Editing a minibinder against a MarR family regulator

The target is a DNA-binding transcriptional regulator of the MarR family.

Target sequence: MSRERQELLSRSALGVFRLNGQFLAVAEELARPAGLTAAWWQVLGAVLGEPLPVSGIAREMGITRQSVQRIADLLVDKGLAEYRPNPAHRRAKLLAPTQEGRAAIARIHPGHAAFADRLAAAYGEAELAEAVQALERLSKLLDALELPPPSAAPPPIPSPPPPPVTEP

Starting binder: STEEMIEEAFELMEEKLERFERLIEEMEENGADEDEIEVEYEAMENQIKQFFVLLGFLLYLLEEEEEEQ

Backbone model:
């Protein structure tokens, strides 16, 4: 019983790892004609609806603020985005797309729409929606759960690199 | 089986590395600078971290299966 639940957790982690790679490959192909990488597209896309501070983009993308800051600076350097004052926070600036940044994203739209159509045709729209709902429910559950304390159990498992301040 | 999942995890990581290598080659041919390349190296580094986390889950599960014997 406990091992069956551990297996489900492991299978979900493997499935997410596979899907992440699959979606990144698709994003690279869709972004290439627009002259963007998948990473640049993700950051620009995050601010299309409204400008966001780097910390907000990082939270939405699930990566570090340092990585988002680097991408944002590159986008600003290339004229695809700009920093704006944040009326809610005097020190944190907002990243917003420029007219050229919006045009770059618009060049992705035909390919994105065509791929979405192919995906829905291959699986059925209802089945695709069901898969999306399952992913969203799992994500919400994980957000709500209290993380377990560090385990003292099995032999060392490779872990993410420590934060920059783990060395005193 | 757990062994099959471990094999798949390694195959997926290899595929990600091959795509990364091709992406870097394309970027270099198109004149990408060091900062642009660094973004992609950071992204691949994050994929490698995720791979090791996944391996940790799978190795733990494998140990549990061996203890049932």
């Amino acid at each position: 019983m406990s091992r069956e639940r551990q297996e489900l957790l492991s299978r979900s982690a493997l499935g997410v790892f596979r899907l992440n790679g699959q979606f990144l490959a698709v994003a690279e192909e869709l972004a290439r004609p627009a002259g963007l990488t998948a990473a640049w597209w993700q950051v620009l896309g995050a601010v299309l609806g409204e400008p966001l501070p780097v910390s907000g983009i990082a939270r939405e993308m699930g990566i570090t603020r340092q990585s988002v800051q680097r991408i944002a600076d590159l986008l600003v350097d290339k004229g695809l985005a700009e920093y704006r004052p944040n009326p809610a926070h005097r020190r944190a600036k907002l990243l917003a797309p420029t007219q050229e940044g919006r045009a770059a994203i618009a060049r992705i739209h035909p390919g994105h729409a065509a791929f979405a159509d192919r995906l829905a045709a291959a699986y059925g729209e209802a089945e695709l929606a069901e898969a999306v709902q399952a992913l969203e429910r799992l994500s919400k559950l994980l957000d709500a759960l209290e993380l377990p304390p560090p385990s003292a159990a099995p032999p060392p498992i490779p872990s993410p690199p420590p934060p920059p301040v783990t060395e005193p | 089986s757990t062994e099959e999942m471990i094999e798949e995890a390694f195959e997926l990581m290899e595929e990600k590395l091959e795509r990364f290598e091709r992406l870097i080659e394309e970027m270099e041919e198109n004149g990408a600078d060091e900062d642009e390349i660094e973004v992609e190296y950071e992204a691949m580094e994050n994929q490698i971290k995720q791979f090791f986390v996944l391996l940790g889950f799978l190795l733990y599960l494998l140990e549990e299966e061996e203890e049932e014997q």

All structures and binding outcomes described here were computed, not measured.

The first design carried K49R+L54D and was predicted to destabilize binding. L54, on the binder's second helix, had rested against the target's A13, L14 and F17, whereas aspartate only grazed A13 and F17. Position 49 made no lasting contact with either side chain. Placing a short, charged residue on a hydrophobic patch was the likelier cause, and the starting binder remained the current lead.

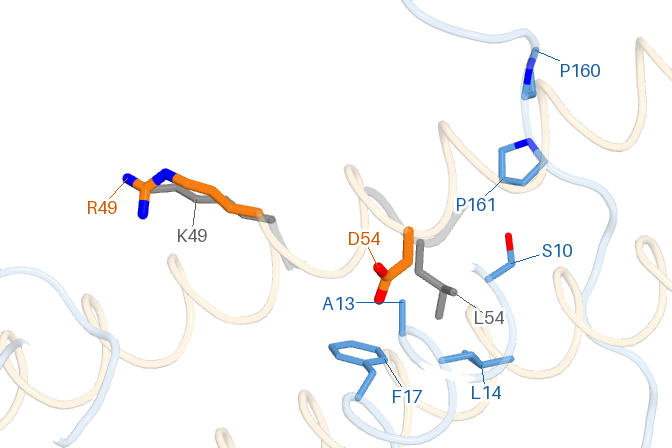
L54D and K49R near target A13, L14 and F17, with old side chains in gray, new ones in orange and target residues in blue. Throughout, dashed lines are the polar contacts of just the one model drawn; the text follows the consensus of the predictions, so the two can differ.

For K16Q+L61H, predicted affinity improved over the current lead. Q16, on the first helix, gave up the lysine's contacts with target F17, including a backbone hydrogen bond, and settled against G21. H61 kept the leucine's contacts with target Q6 and E7 and added a hydrogen bond to S10, plausibly a better use of that polar patch. Binder F20 and Q47 also reached target L24. Both edits were carried forward.

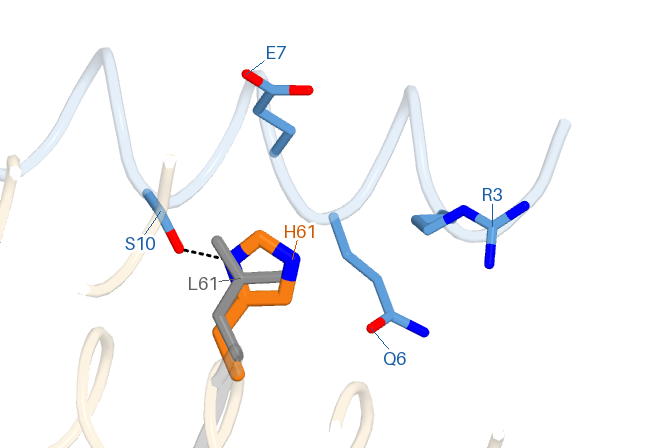
L61H with target Q6, E7 and S10.

F51V+L55Y was expected to make the binder stick far less tightly. V51 still touched target F17, and position 55 had no persistent partner before or after. Valine offers less surface than phenylalanine and is less comfortable in a helix, which may have mattered. Among other changes, binder D35 lost its salt bridge to target R70 while E38 gained one, but the contacts did not explain so large a drop.

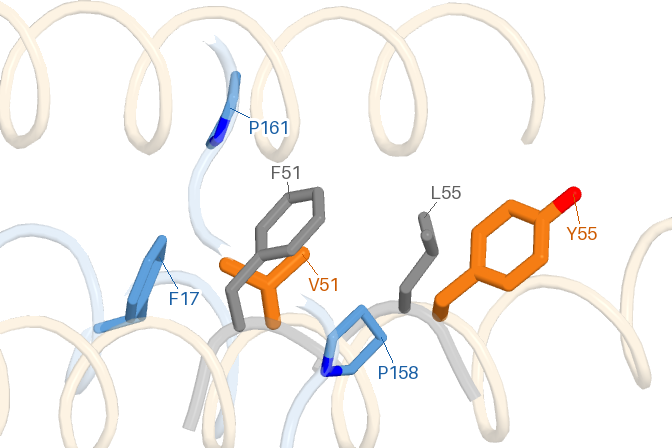
F51V and L55Y with target F17, P158 and P161.

Carrying L17F+L58W, the modelled complex appeared far less stable than the current lead. Binder L17 had not engaged the target, while L58 had lain against target S10. No reliable bound arrangement emerged, so there were no new contacts to inspect. The larger rings may have crowded the interface or the binder's own helices.

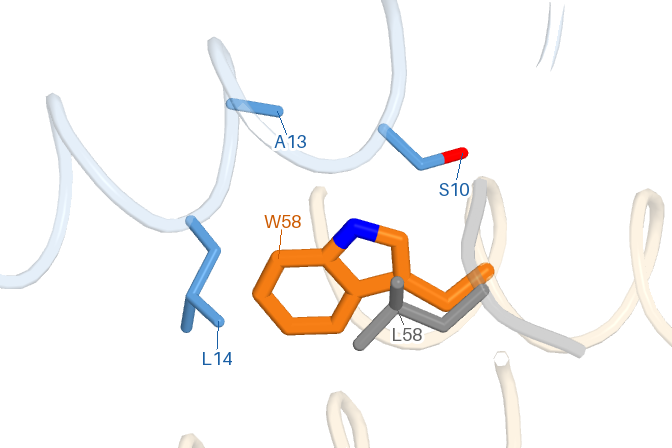
L58W with target S10, A13 and L14.

The design with R19G+H61F was computed to be destabilizing for binding. Glycine removed the arginine's contact with target A25 and tends to loosen a helix. F61 touched target Q6, E7 and S10, but its ring could not supply the histidine's hydrogen bond to S10. Binder E40 also lost its hydrogen bond to target T37. Either edit could have been responsible.

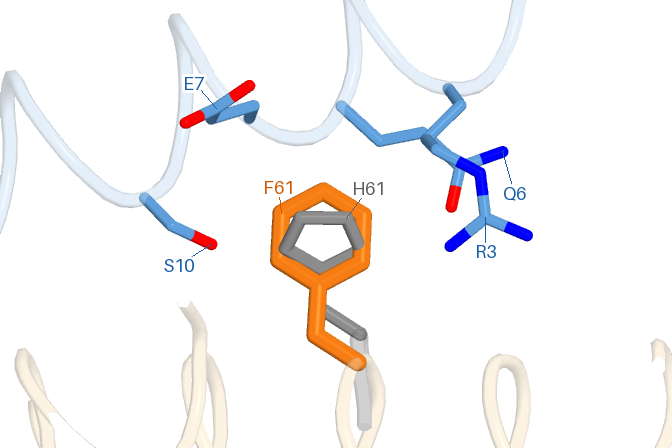
H61F with target Q6, E7 and S10.

With F52K+H61Q, the affinity prediction rose above the current lead. F52 had only brushed P161 in the target's proline-rich tail, and K52 lay against P160. Q61 let go of target Q6 but kept the E7 contact and the S10 hydrogen bond, which an amide can readily provide. Replacing a little-used aromatic ring may have helped, though the contacts did not clearly account for the gain. This design became the current lead.

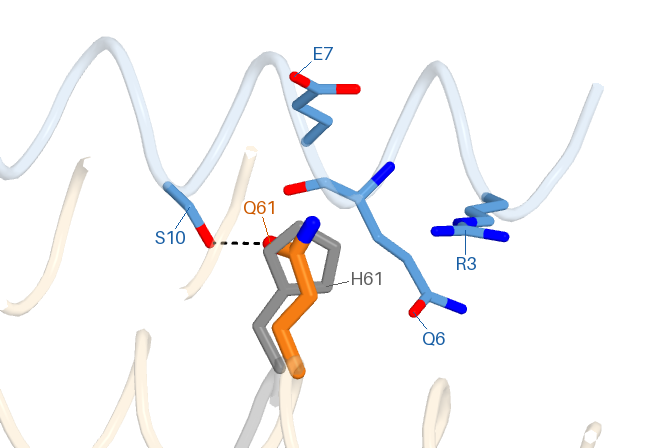
H61Q with target Q6, E7 and S10.

Put simply, E36M+M44W made the binder hold on far less tightly in the prediction. E36 had touched target W40 and L74 and formed a salt bridge with K78, whereas uncharged methionine kept only W40. W44 reached target P163, where M44 had made no regular contact. Losing the charge pair was a plausible cost, although the bulky tryptophan could also have contributed.

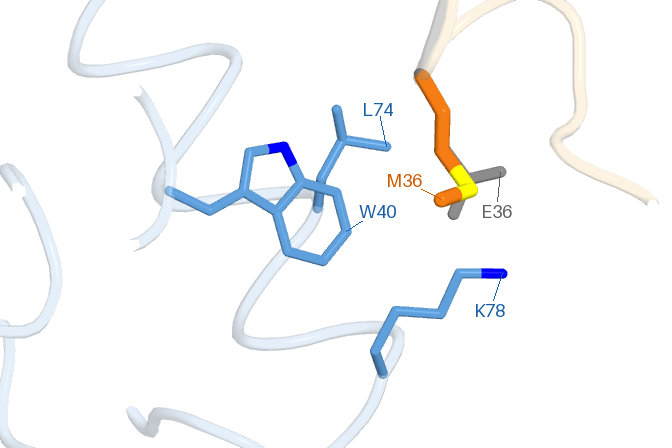
E36M with target W40, L74 and K78.

With M13F+Q61H, the computed complex looked less stable than the current lead. F13 kept the methionine's contact with target P161 and added F17. H61 preserved the S10 hydrogen bond and touched target Q6 in place of E7. Binder Q16 regained its hold on F17, while Q47 lost target L24. Extra contact around F17 thus brought no net benefit, and neither edit could be singled out.

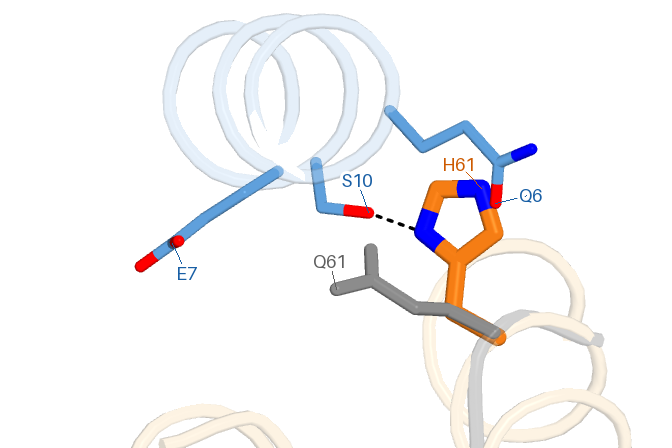
Q61H with target Q6, E7 and S10.

The variant Y41F+E42Q was predicted to be neutral for binding. Position 41 stayed clear of the target. E42 had made a hydrogen bond to target S67 and a salt bridge to R70, and Q42 hydrogen-bonded to both, using the backbone of S67, as the binder shifted position. A neutral polar group seemed able to stand in for the charge, but the edits were not kept.

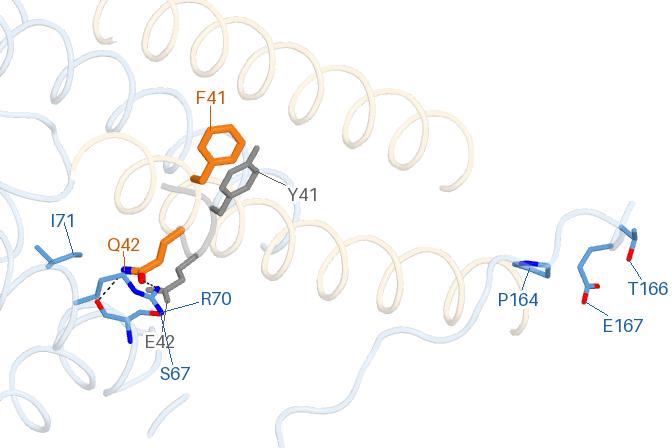
E42Q and Y41F with target S67, R70, I71 and T166.

For E38Q+F57I, computed affinity was an improvement over the current lead. Q38 lay against target R70 as the glutamate had, without giving up any salt bridge. At position 57, the smaller isoleucine touched target S10 instead of L9, and binder L58 regained a contact with S10. A closer fit at this end of the helix may explain the gain, though the edits were not tested separately. Both entered the current lead.

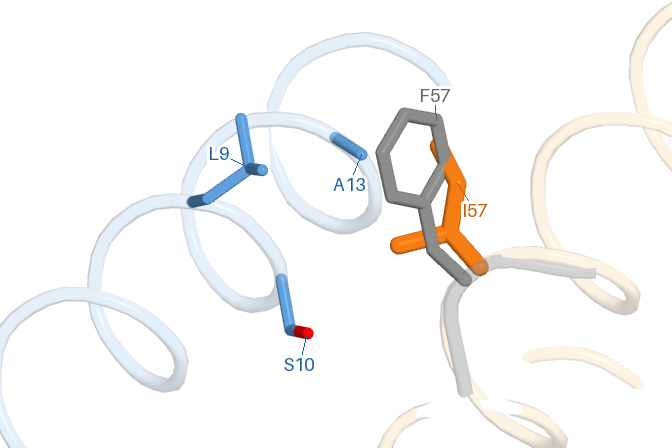
F57I with target L9, S10 and A13.

E42D+Q61H was expected to leave the binder sticking about as tightly as before. The shorter D42 kept the salt bridge to target R70 but lost the S67 hydrogen bond. H61 kept the bond to target S10 and added contacts with Q6 and E7, while binder I57 slipped off S10. Small gains and losses may have cancelled, and the current lead stayed.

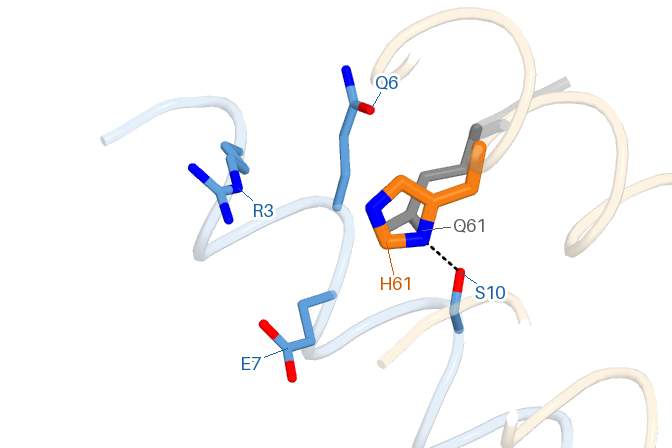
Q61H with target Q6, E7 and S10.

Carrying T2V+L59N, the complex appeared about as stable as the current lead in the model. Neither position made sustained contact with the target before or after, which probably explained why opposite changes in polarity mattered so little. Neither edit was retained.

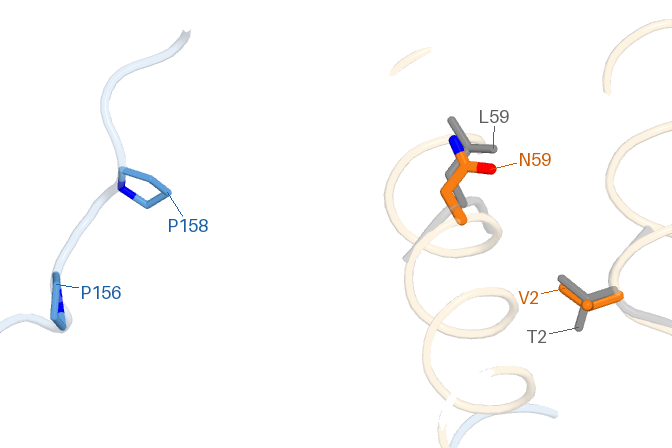
L59N and T2V with target P156 and P158.

The pair Q16E+Q47V was predicted to destabilize binding. Q16 had rested on target G21, while E16 only skimmed G21 and L24, a surface offering no partner for its charge. Q47 had hydrogen-bonded to target N20 and touched L24. Valine, shorter and nonpolar, lost both and touched F17 instead. Each edit therefore gave up a potentially useful interaction.

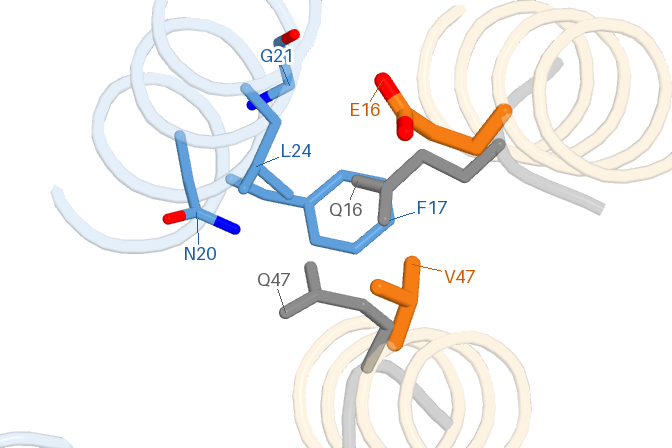
Q47V and Q16E with target F17, N20, G21 and L24.

With F20Y+Q61H, predicted affinity showed no real departure from the current lead. Binder F20 had leaned on target L24, and the more polar tyrosine hardly reached it. H61 again kept the S10 hydrogen bond and added target Q6 and E7, while I57 lost S10. Histidine and glutamine both seemed workable at position 61, and the current lead was unchanged.

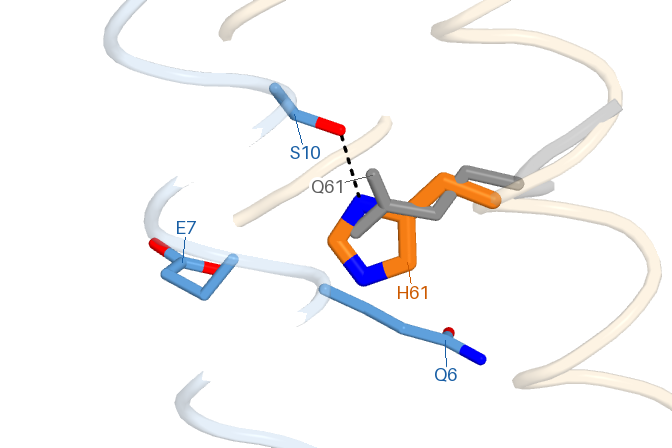
Q61H with target Q6, E7 and S10.

L23K+Q50M made the binder stick less tightly, according to the prediction. L23 had scarcely met target E28, whereas K23 formed a salt bridge with it and touched T37. M50 kept the glutamine's contact with target F17 and added N20. These gains did not explain the decline. One possibility is that replacing leucine with lysine disturbed the packing between the binder's helices.

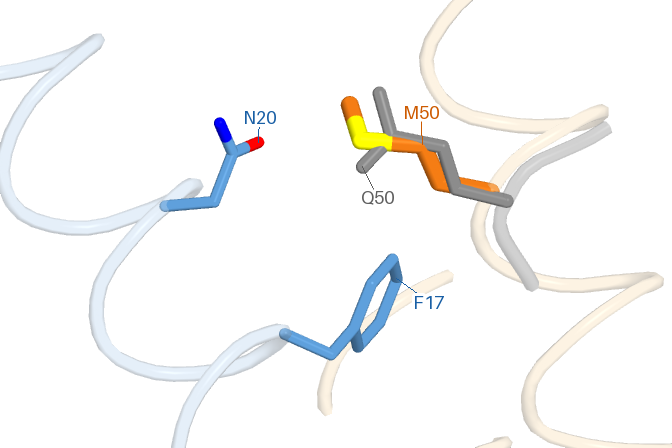
Q50M with target F17 and N20.

With Y41R+Q47F, the modelled complex looked less stable than the current lead. Position 41 again had no target partner. F47 spread across target F17, N20, G21 and L24 but could not make the glutamine's hydrogen bond to N20, although binder Q50 picked one up. Both a small and a large hydrophobic residue at 47 had now appeared in poorer designs, suggesting a preference for the amide.

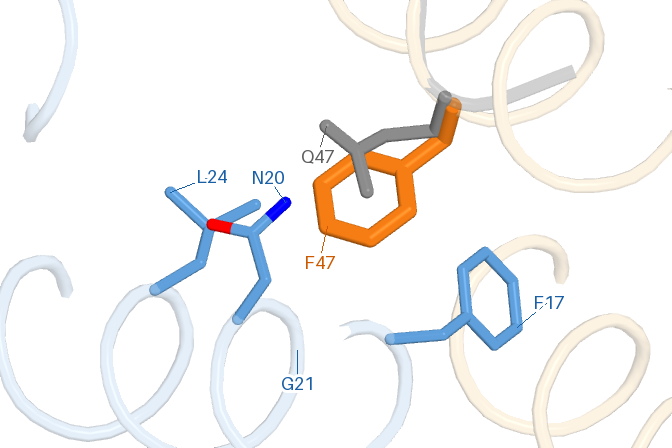
Q47F with target F17, N20, G21 and L24.

The design with L55A+L58K was computed to be strongly destabilizing for binding. L55 had no regular target contact and L58 had touched target S10, but the edited binder could not be placed with any certainty. Both leucines had also been replaced in earlier designs that fell sharply, so they may support the local structure more than their contacts suggested.

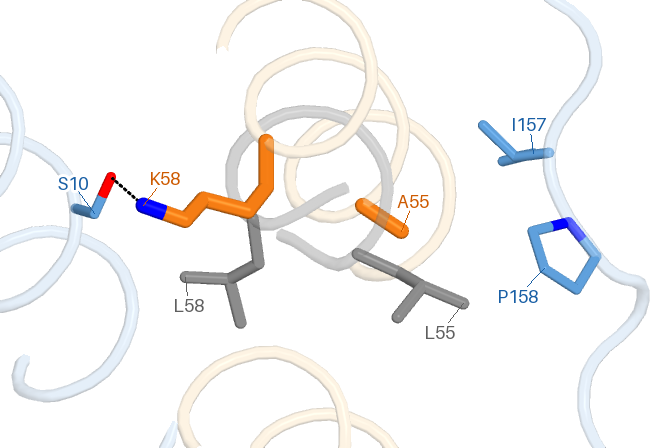
L58K and L55A with target S10, I157 and P158.

For E28I+E40R, predicted affinity fell far below the current lead. Binder position 28 stayed off the target. Binder E40 had hydrogen-bonded to target T37 while sitting near the like charge of target E28. R40 turned that repulsion into a salt bridge, but the T37 bond disappeared, the binder shifted, and L58 lost target S10. The new charge pair may have come at the expense of the overall fit.

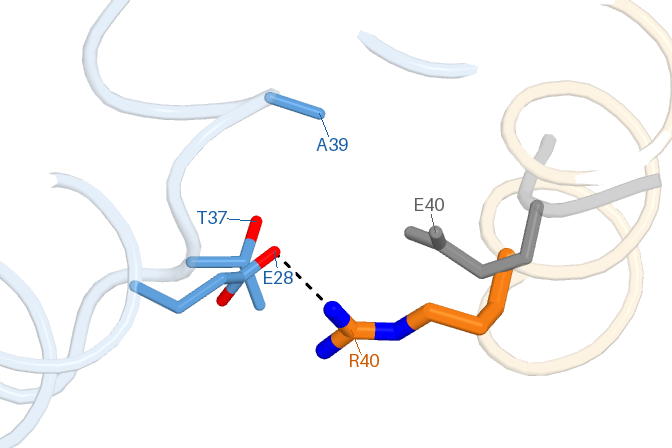
E40R with target E28, T37 and A39.

Q16L+Q69A was expected to loosen the binder's grip on the target. L16 touched target F17 instead of G21, and binder F20 lost target L24, although R19 gained a hydrogen bond to the backbone of target A25. The terminal Q69 had only brushed target R3, and alanine lost even that. Position 16 seemed the likelier cause, and the current lead stood.

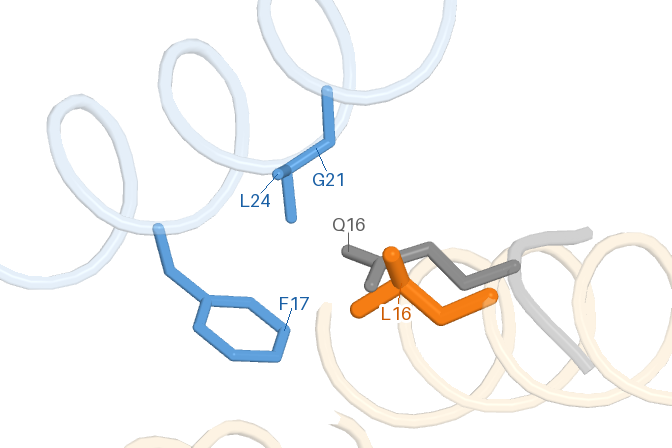
Q16L with target F17, G21 and L24.

The best design overall was the one produced by E38Q+F57I. It differed from the start by K16Q+E38Q+F52K+F57I+L61Q and was predicted to bind far better, with a confidently modelled interface.

Final binder: STEEMIEEAFELMEEQLERFERLIEEMEENGADEDEIQVEYEAMENQIKQFKVLLGILLYQLEEEEEEQ

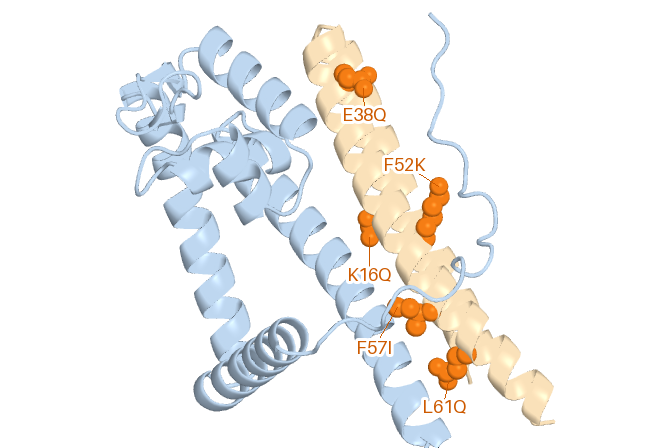
The final complex, with the target in pale blue, the binder in pale orange and side chains that differ from the start as orange spheres.

The predictions favored a hydrophobic center framed by polar contacts, although edits came in pairs and individual preferences remain inferences. Binder M5, L12, F51 and L54 covered the target surface around A13, L14 and F17, with F20 against L24. Beside this patch, glutamine was favored at binder position 16, against target G21, and at 47, bonded to N20. Near target S10, the favored combination was isoleucine at 57, leucine at 58 and a hydrogen-bonding residue such as glutamine or histidine at 61.

Acidic binder residues met the target's basic ones: E8 with R18, E26 with R32, D35 and E42 with R70, E36 with K78, and E68 with R3. Binder position 42 also tolerated glutamine or aspartate, while E40 supplied a hydrogen bond to target T37. The predictions argued against putting a charge at binder position 54, shrinking F51, replacing L55 or L58, removing the acid at 36, reversing the charge at 40, or making 16, 47 or 61 hydrophobic. They favored preserving this fit over simply adding contacts or salt bridges.